# A two-helix minibinder for heparan sulfate 2-O-sulfotransferase

The surface that this 65-residue binder covered on heparan sulfate 2-O-sulfotransferase included a short strand with the loop leading into it, a hydrophobic patch among helices, and a region rich in arginine and aromatic residues. All structures and outcomes here were computed, so experiments might show different effects on binding.

Target sequence: MHVLSLPNQLKFGMPSKPLYINLIRQPLDRLVSYYYFLRYGDDYRPYLVRHRAGDTMTFDECVARQKPDCDPTNMWLQIPFFCGHHAECWNPGSSWALEQAKRNLVNEYYLVGLTEEMDEFIELLELSLPRLYRGAVAHFQKSNKSHLRKTKSKVDPAAETVAKIKESVVWQMENELYEFAREQFHFVQRKLRTPGRNVMQDFMYEKIKPNPNVAGKN

Starting binder sequence: MSALEKLLLNLAKQKEKKRAMKKEIRKRFPDDPEKQKRMMEAIEYYFPENQENLKFIVEIAKKNS

Modelled complex:
Amino acid sequence: MHVLSLPNQLKFGMPSKPLYINLIRQPLDRLVSYYYFLRYGDDYRPYLVRHRAGDTMTFDECVARQKPDCDPTNMWLQIPFFCGHHAECWNPGSSWALEQAKRNLVNEYYLVGLTEEMDEFIELLELSLPRLYRGAVAHFQKSNKSHLRKTKSKVDPAAETVAKIKESVVWQMENELYEFAREQFHFVQRKLRTPGRNVMQDFMYEKIKPNPNVAGKN
Amino acid sequence: MSALEKLLLNLAKQKEKKRAMKKEIRKRFPDDPEKQKRMMEAIEYYFPENQENLKFIVEIAKKNS
Repeated sequence: MHVLSLPNQLKFGMPSKPLYINLIRQPLDRLVSYYYFLRYGDDYRPYLVRHRAGDTMTFDECVARQKPDCDPTNMWLQIPFFCGHHAECWNPGSSWALEQAKRNLVNEYYLVGLTEEMDEFIELLELSLPRLYRGAVAHFQKSNKSHLRKTKSKVDPAAETVAKIKESVVWQMENELYEFAREQFHFVQRKLRTPGRNVMQDFMYEKIKPNPNVAGKN
Repeated sequence: MSALEKLLLNLAKQKEKKRAMKKEIRKRFPDDPEKQKRMMEAIEYYFPENQENLKFIVEIAKKNS
């Protein structure tokens, strides 16, 4: 009888919470990879005709000439993705949109991993969700698949170009979201690696809380 | 709903997010079709990478179930 009392709320149509996961990538790396994808394609879809095929302009030259393909505003994508449907989410430079994205990253997702640290993401999924992910680390190590897109002929940007992009408010805010996600991920990682804690769901509910004061000031 | 079923909802969530983002771009920049095109292209780059990585992770769980 006691086992049936807790599910009563769920029996009356309250939905079970989805087990949402996601990945986030460093914004400058994403922009540079996109720039060369438009020109040379990648290993994800090698058969696709590229929109900028034949254009050999480097990312550095594009930034120096202020061409649209390397415009820093093209990085305003992960904040809107996590922020949601509110009109302000699509206003580049909105501090409200950034804080809303942080809140949703924490509250909507069981775990958000870093594309650059895919092996560690899979490790945490195995540790926290063993019924789903037992053996996942070993399986991943046998995989031939790259977890970042590999673009043919990608050229790393020069330090001067990087510095110029980092002056953009859009880069600063997209990077702030990335660093928040990175801090959150490593916090969970430390908690799951602490000996003597075997309550997996308690670990996954302990998260770094976003700044509540920005949310309250519309 | 089983844990696997809860995890599989990620694939639908990604598709819904992509559609919603494209809708908002059309609403926000109605007078700038070149900006819409560039943002749509960026979305088509971003989501396939993210979806392929998420599909890989989900497929591991499906094999274990």

Binder helix 1 ran along target residues P18 to N22 and on to F81 and W90. Helix 2 stretched from target Y34 and H51 to the patch around F121 and Y133. Each candidate was made from the current lead, initially the starting design, and compared with it.

## L7A

L7A, in helix 1, came out behind in the prediction. Leucine had rested against target I21 and Y133, whereas alanine made no steady contact. The methyl group was probably too short to cover these hydrophobic residues.

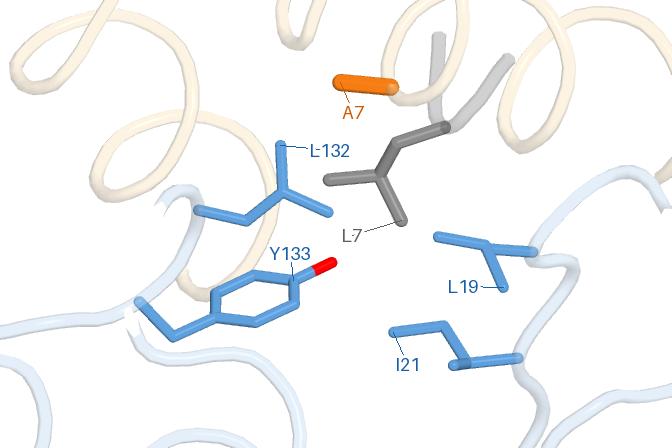
L7A near target I21 and Y133, with the old side chain gray, the new one orange and target residues blue. Only one of the repeated predictions is pictured each time, with dashes for its possible hydrogen bonds; the description keeps to bonds found in a majority of the models.

## K13E

K13E, further along helix 1, was expected to hurt. Lysine had lain against target Y20 and Y109 and formed a salt bridge with E108. Glutamate hydrogen-bonded to Y20 but lost the other partners, suggesting that a positive charge suited the acidic E108 better.

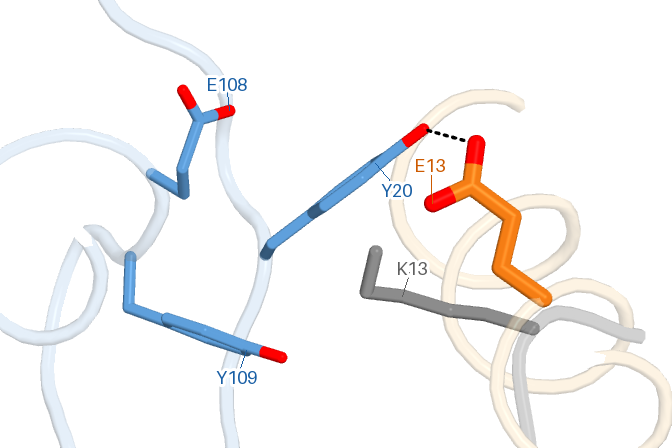
K13E with target Y20, E108 and Y109.

## L9F/F56Y/I57H/A61V

The candidate carrying L9F/F56Y/I57H/A61V ranked lower. Binder F9 lost leucine's contact with target P18. In helix 2, Y56 hydrogen-bonded to target H139, H57 did so to Y133, and V61 kept alanine's partners. A polar histidine may have fitted the hydrophobic patch poorly, but this candidate could not separate the four changes.

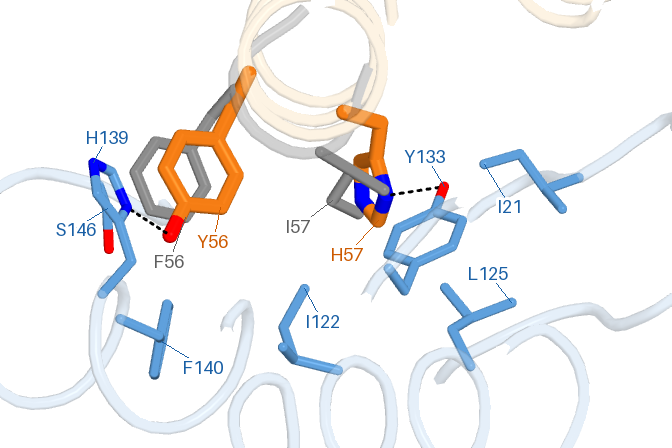
I57H and F56Y with target I21, Y133, H139 and F140.

## K13E/Y46L/I57F/I60L

Together, K13E/Y46L/I57F/I60L were predicted to be damaging. Binder F57 spread across target I21, F121, I122, L125 and Y133, but L46 only grazed its neighbours and L60 lost target H139. The salt bridge to target E108 disappeared again. Since K13E had ranked lower alone, it plausibly contributed.

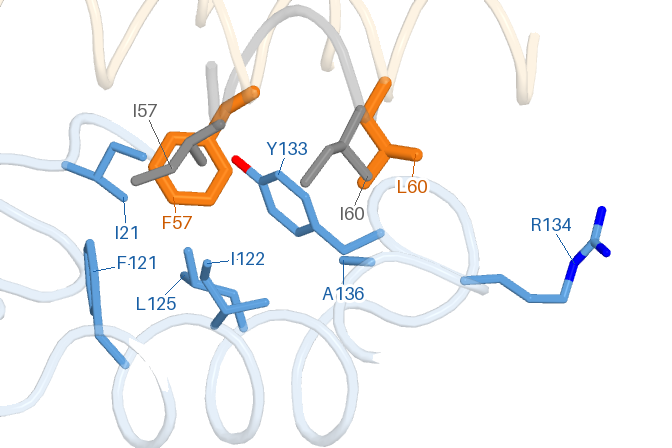
I57F and I60L with target F121, L125, Y133 and A136.

## I57M

I57M alone was predicted to be tolerated, ranking about level with the current lead, which stayed in place. Methionine kept target M118 and the backbone hydrogen bond to Y133, while trading contact with F121 for I21, I122 and L125. The patch apparently accepted more than one hydrophobic shape.

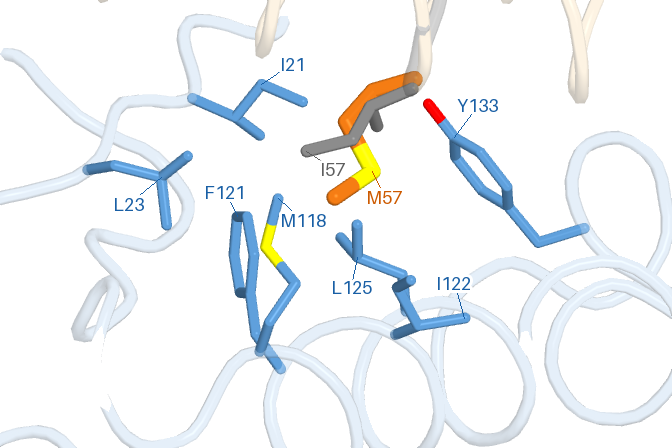
I57M among target I21, M118, F121, I122 and L125.

## M39K

M39K, in helix 2, came out ahead in the prediction and became the current lead. Methionine had only brushed target W90, and lysine was just as loosely associated with T73, so these contacts did not explain the gain. Nearby, binder E41 acquired a salt bridge with target R52, possibly an indirect benefit.

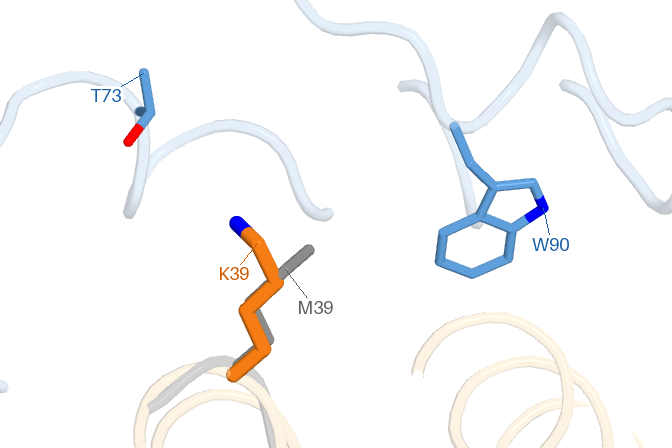
M39K with target T73 and W90.

## Y46A

Y46A ranked lower than the new lead. Tyrosine had packed against target R30, L77 and Q78 from the middle of the interface, and alanine scarcely reached the first two. Removing the ring probably left a gap. The salt bridges from binder R38 to target D69 and from binder E41 to target R52 also disappeared.

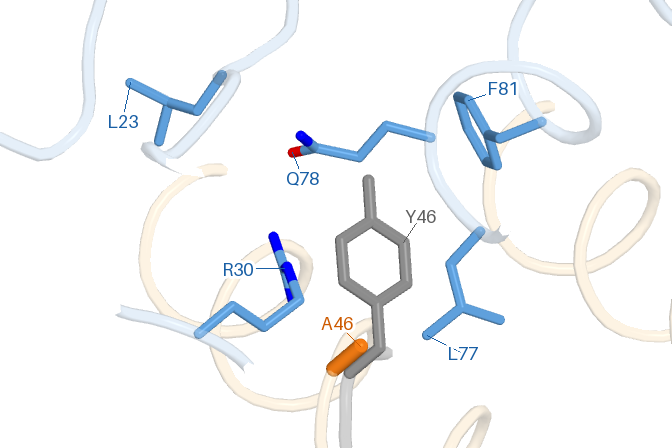
Y46A with target R30, L77 and Q78.

## N10Q

Lengthening a helix 1 side chain through N10Q was expected to hurt. Asparagine had hydrogen-bonded to the backbone of both target L19 and I21, but glutamine held only I21. Binder K6 also lost its backbone hydrogen bond to target L19. The shorter amide seemed better matched to the spacing of this stretch of backbone.

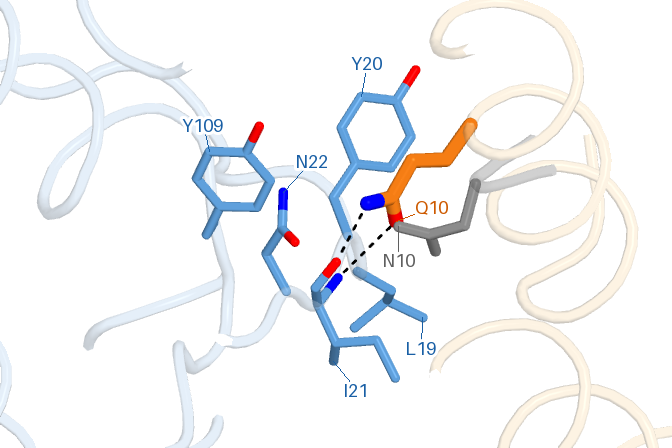
N10Q beside target L19, Y20 and I21.

## L4A/L9E/K39R/F56P

With L4A/L9E/K39R/F56P, the candidate fell behind in the prediction. Binder A4 gave up a faint contact with target L132, E9 lost P18, and R39 remained peripheral. Binder P56 made no steady contact where phenylalanine had met target F140, S143 and K145. Proline also tends to disrupt helices, making it a likely culprit, though it was not tested alone.

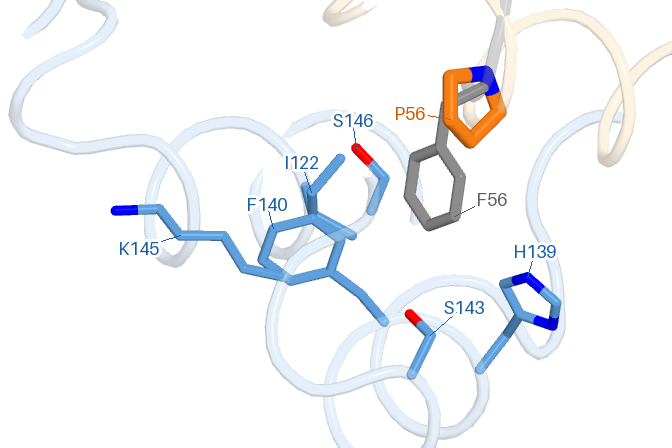
F56P with target F140, S143 and K145.

## R38M

The prediction placed R38M, in helix 2, behind the current lead. Arginine had lain against target P68 and paired with D69, despite sitting near the like-charged R52. Methionine made only glancing contacts, and binder E41 lost its salt bridge to target R52. The lost ion pairs probably outweighed any relief from repulsion.

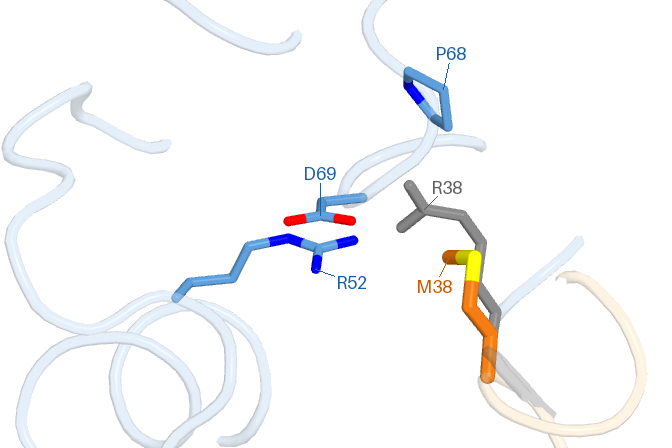
R38M with target R52, P68 and D69.

## N10Y

N10Y was predicted to be severely damaging. Tyrosine packed against target Y20, I21 and Y109 and hydrogen-bonded to N22 and the I21 backbone. As with glutamine, however, the bonds from binder positions 6 and 10 to target L19 were gone. The extra bulk may have pushed helix 1 away from the loop.

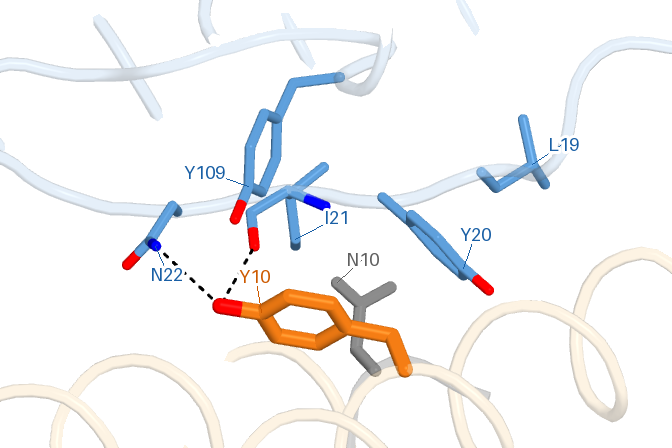
N10Y with target L19, Y20, I21, N22 and Y109.

## A61F

A61F, near the end of helix 2, ranked far lower. Phenylalanine touched the same target residues as alanine, L132 and Y133, while the backbone hydrogen bonds from binder I57 to target Y133 and from binder K6 to target L19 were lost. The helix probably sat too close to the target here to accommodate a ring.

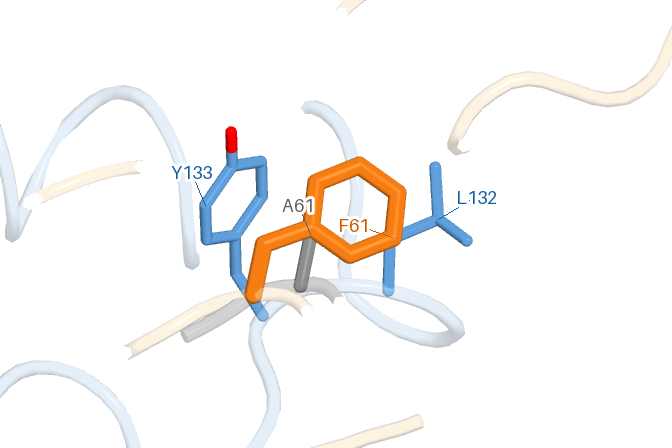
A61F against target L132 and Y133.

## F47I

F47I, in helix 2, left the ranking essentially unchanged and was not carried forward. Both side chains leaned on target F81, which suggested that hydrophobic contact was enough, with or without an aromatic ring.

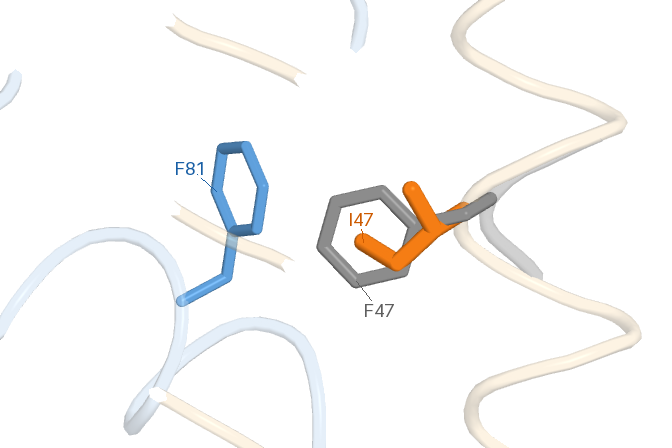
F47I beside target F81.

## Y46L/P48A/N53D/I57F

The helix 2 combination Y46L/P48A/N53D/I57F was predicted to be advantageous and became the current lead. Binder L46 settled against target L77 and F81, and A48 added Y47 and L48 to proline's contact with target R45. Binder D53 kept target L23, hydrogen-bonded to Y44 and formed a salt bridge with R149, an ion pair unavailable to asparagine. Binder F57 covered more of the hydrophobic patch than isoleucine had.

Better packing, charge pairing and the removal of a helical proline could each have helped. None was isolated, and Y46L and I57F had also appeared in a candidate that ranked lower.

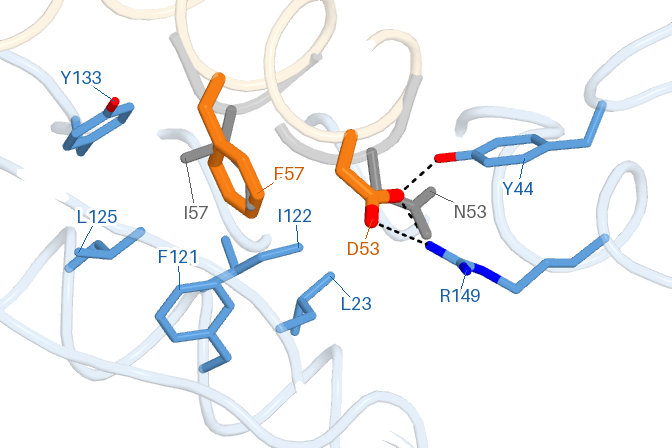
I57F and N53D with target Y44, F121, L125, Y133 and R149.

## F56Y

F56Y made no clear difference in the prediction, so the current lead kept phenylalanine. Tyrosine retained target H139, F140 and K145 and hydrogen-bonded to H139. It lost target I122, however, and the salt bridge from binder E52 to target K145 vanished, so gains and losses may have cancelled.

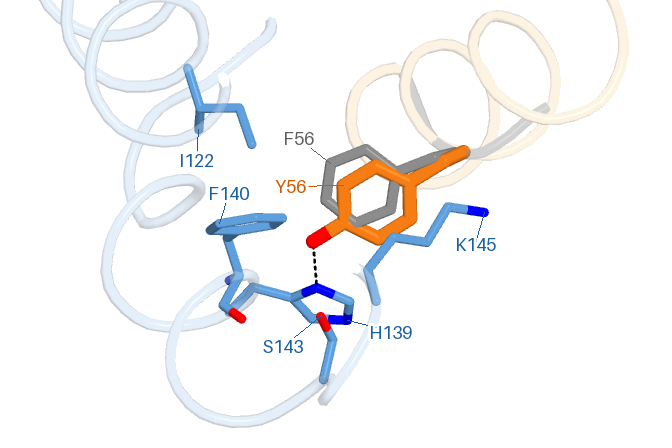
F56Y with target I122, H139, F140 and K145.

## L4K/N10F/M21Q/Y45I

L4K/N10F/M21Q/Y45I came out far behind in the prediction. Binder K4 made no steady contact, and Q21 exchanged packing on target F81 for a hydrogen bond to the P80 backbone. Binder I45 kept target Y34 and F37 but no longer packed on R45. Binder F10 lacked asparagine's hydrogen bonds to target L19 and I21, and binder K6 again lost L19. Earlier results made N10F a strong suspect, although the other changes may have contributed.

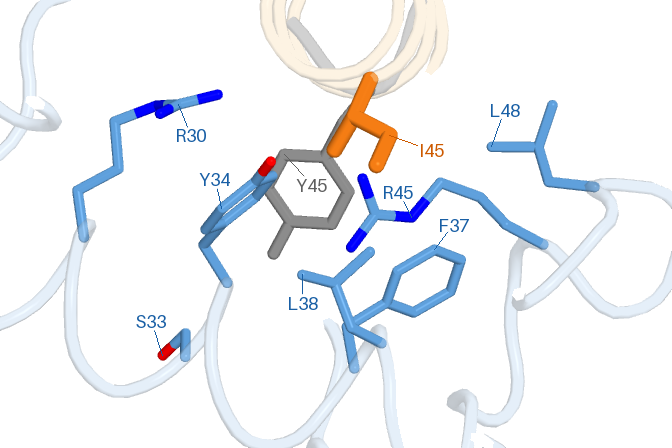
Y45I with target Y34, F37 and R45.

## The resulting design

The best design overall carried M39K/Y46L/P48A/N53D/I57F. It ranked far higher than the starting design, and its interface was predicted with confidence.

Final binder sequence: MSALEKLLLNLAKQKEKKRAMKKEIRKRFPDDPEKQKRKMEAIEYLFAENQEDLKFFVEIAKKNS

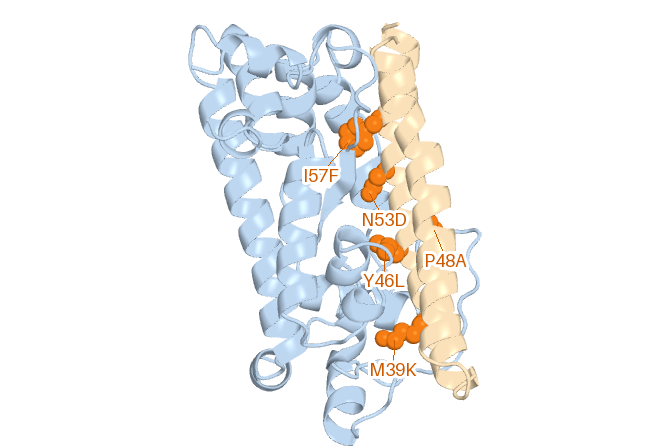
The whole final complex, with the target pale blue, the binder pale orange and side chains that differ from the start as orange spheres.

## What the predictions favored against this target

On binder helix 1, the predictions favored asparagine at position 10, bonded to the backbone of target L19 and I21, with binder K6 close against the same loop. They preferred leucine to alanine at 7, over target I21, and lysine to glutamate at 13, opposite target E108. Binder M21, E24, I25 and R28 covered target W90, though none was varied alone.

On helix 2, the favored pattern was a large hydrophobic residue at 57 in the patch around target F121 and Y133, an aromatic ring at 56 beside target F140, and a small residue at 61. Position 46 appeared to need more bulk than alanine, while 47 accepted phenylalanine or isoleucine. In the best design, binder R38 paired with target D69, and the acidic E41, E49, E52 and D53 met target arginines and a lysine. Lysine was preferred to methionine at binder position 39, for no evident direct reason.

The predictions weighed most heavily against large rings at binder positions 10 and 61. They also argued against trimming the side chains at 7 and 46 to alanine, reversing the charge at 13, or removing it at 38.